Engineer: The target is a DUF2726 domain-containing protein from Xanthomonadaceae.

Target sequence: MYREFVMSSLTADLKANGYAVLTSPSDDVDWIVSKPNVQPFAVEFRSYKNLRYFLDSPYSKGRRKARVLGKALPIYCVGVDSDDERIAVDRGLIRKLGSYASQLKLKEYVAA

Starting binder sequence: MLENLLILIDFYINGFEKKGDELTAKFKDSTFEQILEVISDYVSAKVYAKVEKVKKEYAGKNYLEAFRKIKELLEKELEKQQ

Analyst: Every structure and outcome here comes from computational prediction, with nothing measured in an experiment.

Engineer: The first design is M1S/F11L. The binder's Met1 only grazes target Asn37, while Phe11, in helix 1, rests against target Pro25, Ile32, Val68 and Leu73. What happens?

Analyst: Predicted affinity increases greatly, making this the current lead. Ser1 stays peripheral. Leu11 keeps Ile32, Val68 and Leu73, and exchanges Pro25 for Lys71. A smaller, flexible side chain may fit this hydrophobic patch better than a rigid ring, although the two substitutions are not separated.

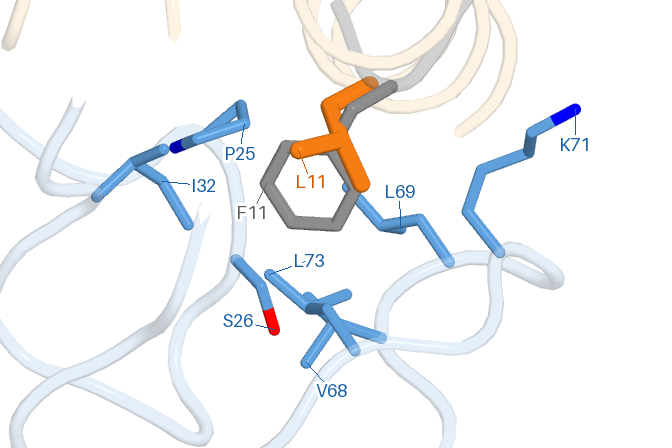
F11L near target Pro25, Ile32, Val68, Lys71 and Leu73, with the old side chain gray, the new one orange and target residues blue. Each close-up shows one of several predicted models, with close polar atoms joined by dashes; some don't hold up in repeat predictions, and the text doesn't count them.

Engineer: What about L11F/K26L? That restores the ring and replaces the binder's Lys26, in helix 2, which now touches target Thr23 and hydrogen-bonds to the Ser24 backbone.

Analyst: It is a far poorer predicted binder, with no reliable placement on the target. Leucine cannot make lysine's side-chain hydrogen bond, and the ring may undo the earlier gain. Either could contribute.

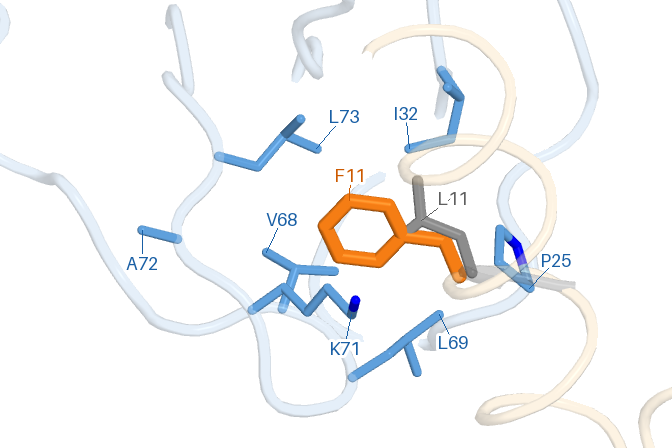
L11F beside target Pro25, Ile32, Val68, Lys71 and Leu73.

Engineer: Next is K18M/K26H. Binder Lys18 only brushes target Leu69, and Lys26 has its contacts with Thr23 and Ser24.

Analyst: Predicted affinity is lower. Met18 does settle against Leu69, but His26 finds no lasting partner, and binder Leu8 loses target Ile32. Histidine may be too short to reach where lysine does, and the added hydrophobic contact apparently fails to compensate.

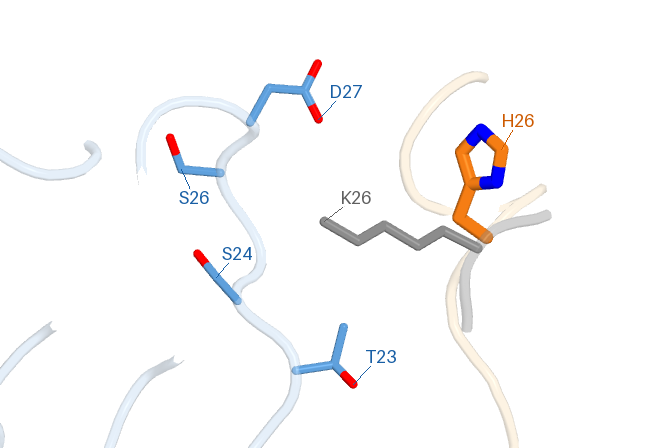
K26H near target Thr23, Ser24, Ser26 and Asp27.

Engineer: And K26H/V38A? Alongside the same lysine replacement, it shortens binder Val38, in helix 3, which lies against Leu22 on a target strand.

Analyst: This underperforms badly in silico, and the binding position becomes uncertain. The drop exceeds that of the other His26 design, suggesting that alanine covers Leu22 too poorly, though that design also carries Met18.

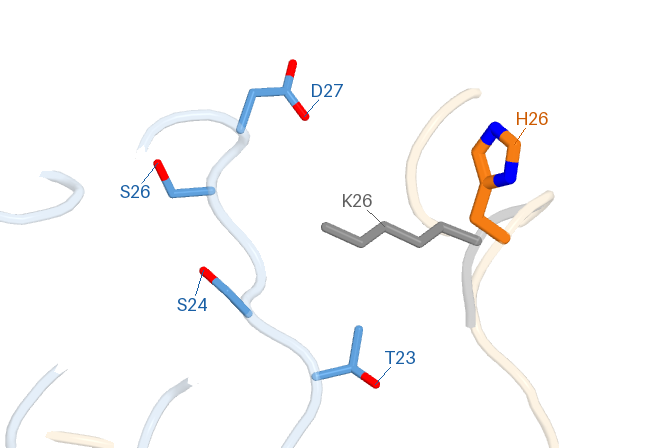
K26H laid onto the current lead's pose, near target Thr23, Ser24, Ser26 and Asp27.

Engineer: In L8F/E22K, binder Leu8 starts out against target Leu22 and Ile32, and binder Glu22, in helix 2, sits near the similarly charged target Asp27. How does it fare?

Analyst: Predicted affinity falls sharply, and no dependable complex emerges. Lysine ought to relieve the charge repulsion, so I suspect the phenylalanine is crowding the target's strands, but the pair cannot establish that.

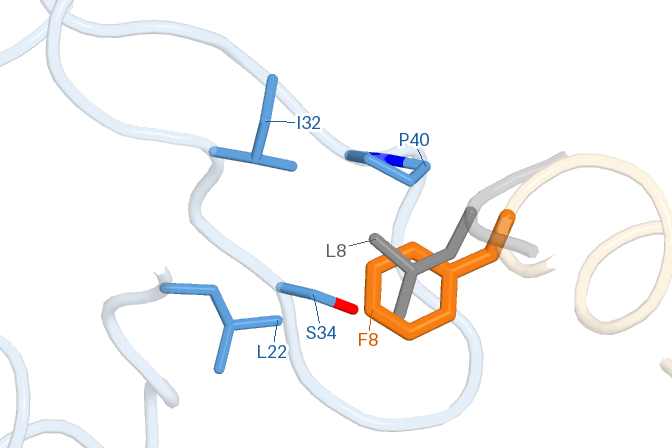
L8F beside target Leu22, Ile32, Ser34 and Pro40.

Engineer: What does L8W do alone, replacing that same leucine against target Leu22 and Ile32?

Analyst: It is a much poorer predicted binder, again without a trustworthy pose. Here position 8 is solely responsible. Tryptophan is hydrophobic, but its broad rings probably need more room than there is between helix 1 and the target.

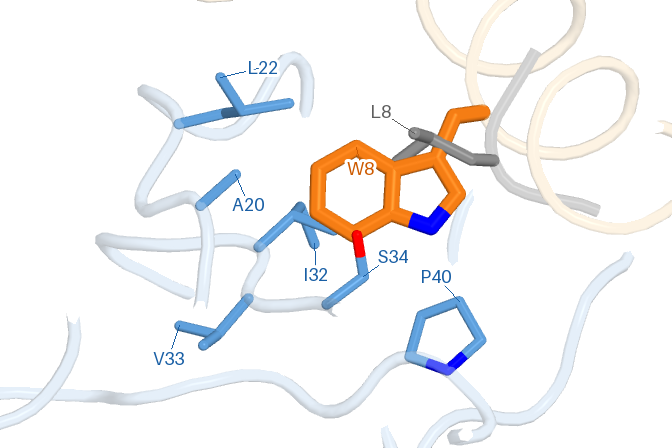
L8W near target Ala20, Leu22, Ile32, Ser34 and Pro40.

Engineer: Consider L11Q/E22R. Binder Leu11 contacts target Ile32, Val68, Lys71 and Leu73, and Glu22 is still close to target Asp27.

Analyst: Predicted affinity is much lower, even though Arg22 forms a salt bridge with Asp27. Gln11 keeps Ile32 and Leu73 and reaches Leu69, but loses Val68 and Lys71. Binder Asp10 also stops packing against Lys71, and Lys26 loses its bond to Ser24. Putting a polar amide in a hydrophobic patch likely costs more than the salt bridge returns.

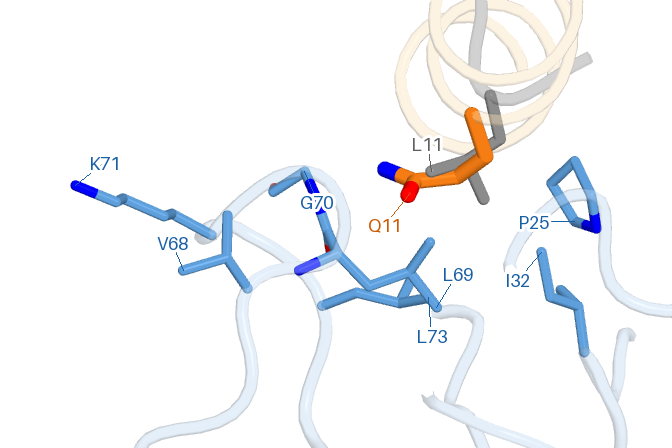
L11Q among target Ile32, Val68, Leu69, Lys71 and Leu73.

Engineer: I7A/E22D shortens two binder residues: Ile7, which leans on target Lys71 from helix 1, and the glutamate near Asp27. What is the result?

Analyst: The design underperforms by a wide margin in silico. Neither new residue holds a contact. Binder Lys26 gains a salt bridge to Asp27, but Leu8 loses target Ile32 and Val38 loses target Leu22. Isoleucine may steady the helix by resting on the hydrocarbon stem of Lys71, though Asp22 could share the blame.

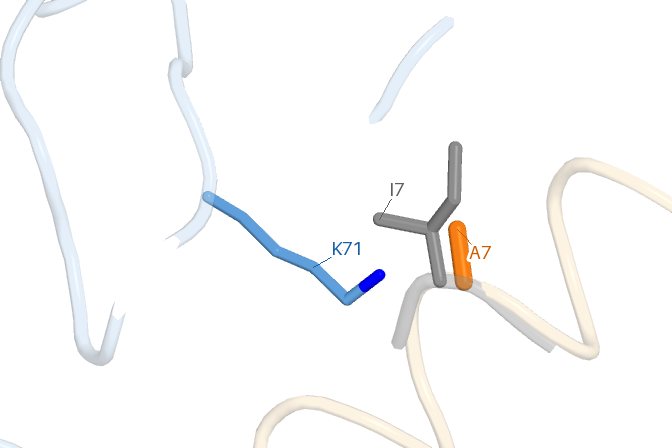
I7A beside target Lys71.

Engineer: Then comes Y12K/Y42F. Binder Tyr12, in helix 1, hydrogen-bonds to the target's Thr23 backbone and lies against Pro25. Binder Tyr42, in helix 3, contacts target Pro36.

Analyst: Predicted affinity decreases steeply, leaving no well-defined binding mode. Phe42 preserves a ring, whereas Lys12 removes both the ring and the hydroxyl it positions, so position 12 is the likelier cause.

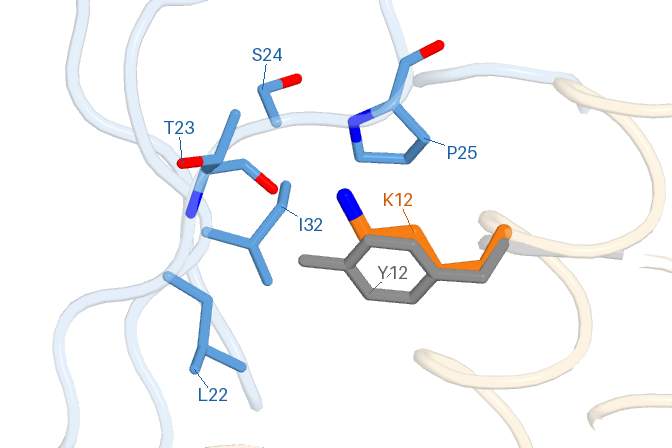
Y12K laid onto the current lead's pose, near target Leu22, Thr23, Pro25 and Ile32.

Engineer: How about L8H/E22L, changing the binder's leucine against target Leu22 and Ile32 and its glutamate beside Asp27?

Analyst: That is a far poorer predicted binder, and its placement is unresolved. Histidine brings a polar ring to a hydrophobic surface, which plausibly outweighs any relief from removing the negative charge. Their separate effects are unknown.

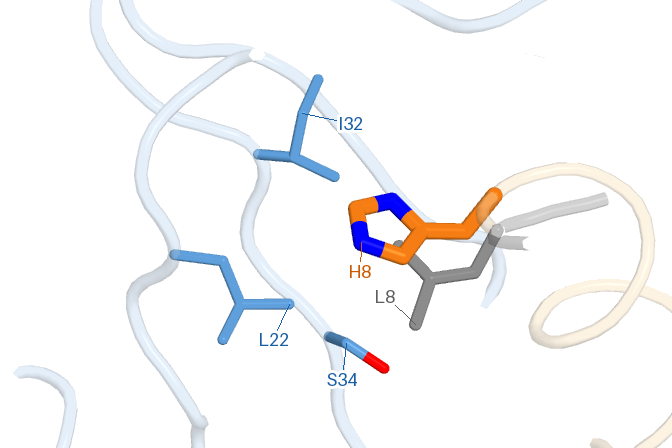
L8H laid onto the current lead's pose, near target Leu22, Ile32 and Ser34.

Engineer: I7Q/V38Y replaces the binder residues resting on target Lys71 and Leu22, respectively. Where does that lead?

Analyst: To much lower predicted affinity. Gln7 makes no persistent contact. Tyr38 leaves Leu22, hydrogen-bonds to target Ser34 and packs against Ser34 and Pro36. Binder Leu8 shifts from target Ile32 to Pro40, Lys26 pairs with Asp27, and binder Phe27 meets target Thr23. These new contacts may reflect a displaced binder, with weaker support at Lys71 and Leu22.

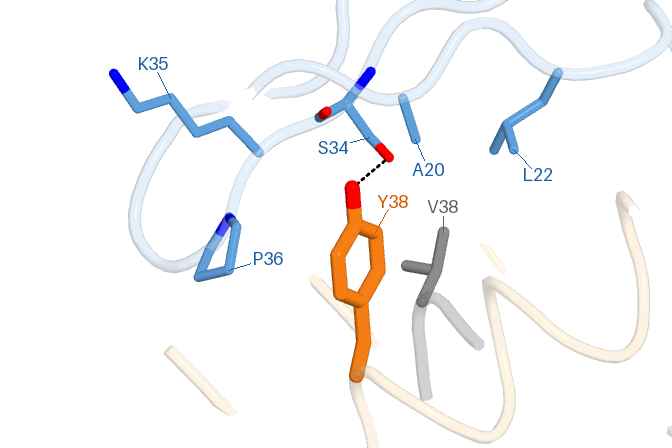
V38Y near target Leu22, Ser34, Lys35 and Pro36.

Engineer: What about Y12M alone? The binder's tyrosine has that bond to the Thr23 backbone and its contact with Pro25.

Analyst: Predicted affinity drops heavily, and the pose is no longer credible. This isolates position 12: hydrophobicity alone seems insufficient. Methionine offers neither a flat face for the proline nor a hydroxyl for the backbone, and which matters more remains open.

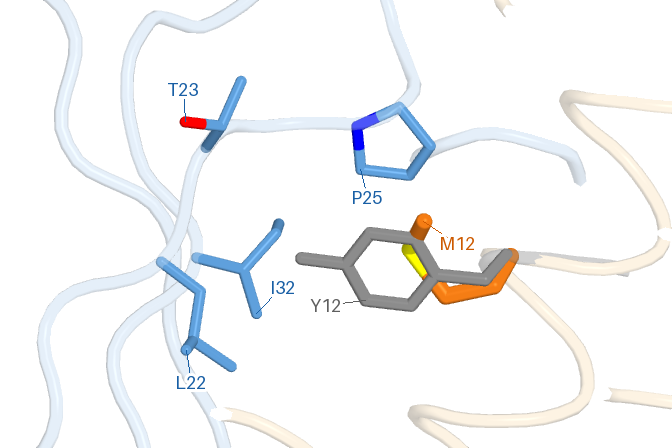
Y12M laid onto the current lead's pose, near target Leu22, Thr23, Pro25 and Ile32.

Engineer: L8I swaps the binder's leucine against target Leu22 and Ile32 for its isomer. Does that matter?

Analyst: It outperforms the current lead in silico and takes its place, carrying M1S/F11L along. Ile8 packs against target Pro40 instead of Leu22 and Ile32. A compact aliphatic side chain seems to fit where rings do not, but the contacts do not explain why isoleucine beats leucine.

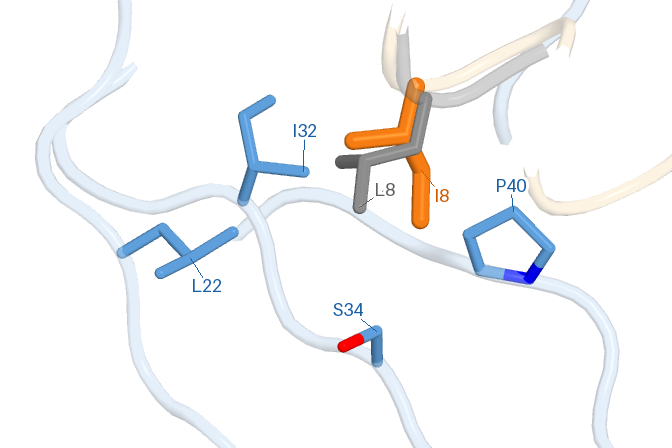
L8I near target Leu22, Ile32, Ser34 and Pro40.

Engineer: On that background comes G15A/L23Y. Binder Gly15, in helix 1, hardly reaches target Pro25 and Leu69, while binder Leu23, in helix 2, already touches Pro25.

Analyst: Predicted affinity is higher, so both substitutions join the current lead. Ala15 and Tyr23 each pack against Pro25. Binder Lys19 now hydrogen-bonds to that proline's backbone, and binder Gln34 contacts target Leu22 and bonds to the Thr23 backbone. Meanwhile, Lys26 loses its Ser24 bond and binder Ile35 leaves Leu22. Alanine may stabilize the helix and fill a small gap, and aromatic rings often suit proline, but neither substitution can be credited alone.

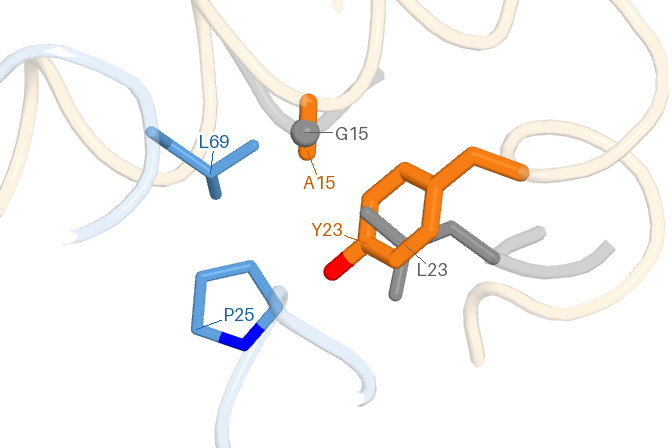
G15A/L23Y beside target Pro25 and Leu69.

Engineer: Now D10Q/Y12S. Binder Asp10 packs against target Lys71 and forms a salt bridge with it, and Tyr12 still engages Thr23 and Pro25.

Analyst: The result is a much poorer predicted binder with no convincing docked position. Glutamine removes the charge pairing, and serine's hydroxyl is probably too close to the helix to stand in for tyrosine's. Since replacing Tyr12 alone is already damaging, the importance of Asp10 stays uncertain.

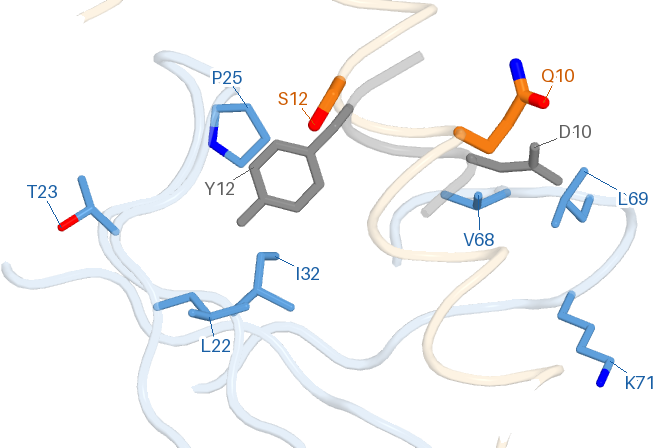
D10Q/Y12S near target Thr23, Pro25, Ile32 and Lys71.

Engineer: And A15I/D41S? Binder Ala15 sits against target Pro25, and Asp41, in helix 3, only skims target Pro36.

Analyst: Predicted affinity decreases substantially. Ile15 keeps Pro25 and adds Leu69, which binder Leu11 also reaches, while Ser41 remains marginal. However, Lys19 loses its bond to Pro25, and Gln34 loses Leu22 and Thr23. The bulkier isoleucine may wedge the binder away from that side, although an effect of Ser41 cannot be excluded.

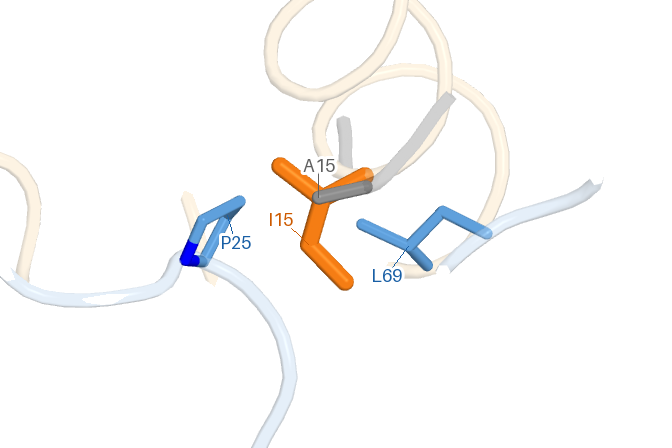
A15I beside target Pro25 and Leu69.

Engineer: Which design is best overall?

Analyst: The one carrying M1S/L8I/F11L/G15A/L23Y. It is a far better predicted binder than the starting design, and its modelled interface is confident.

Final binder sequence: SLENLLIIIDLYINAFEKKGDEYTAKFKDSTFEQILEVISDYVSAKVYAKVEKVKKEYAGKNYLEAFRKIKELLEKELEKQQ

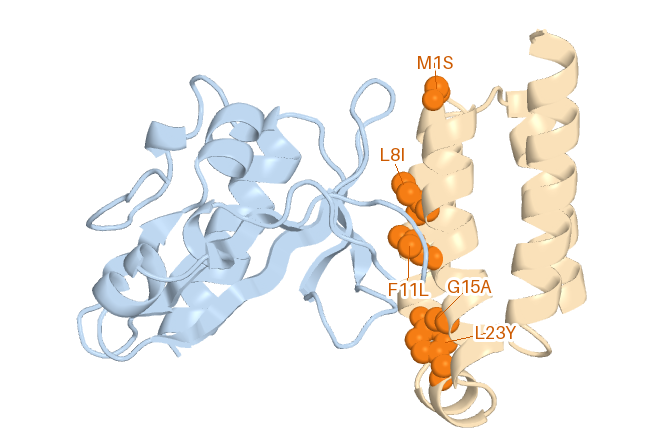
The final complex, with the target pale blue, the binder pale orange and side chains that differ from the start as orange spheres.

Engineer: So what does this target want from a binder?

Analyst: The predictions favor a close-fitting helix 1 with moderately sized aliphatic side chains: Ile7 against target Lys71, Ile8 against Pro40, and Leu11 against Ile32, Val68 and Lys71. The clearest single-position evidence supports isoleucine at 8 and tyrosine at 12, where it bonds to the target's Thr23 backbone and covers Pro25.

Around that proline, the predictions favor the small Ala15 together with the aromatic Tyr23, with Lys19 bonding to its backbone. From helix 3, binder Gln34 and Val38 cover target Leu22, and Tyr42 meets Pro36. Polar support includes binder Asp10 pairing with Lys71, and Asn4 and Asn14 bonding to the backbones of target Val38 and Leu69.

The predictions disfavor rings at binder position 8 and replacing Tyr12. On weaker evidence from paired substitutions, they also argue against phenylalanine or glutamine at 11, a short or polar residue at 7, bulk at 15, replacing Lys26, and shrinking or enlarging Val38. Extra hydrogen bonds or a salt bridge to target Asp27 do not rescue predicted affinity in the designs that also disturb this packing.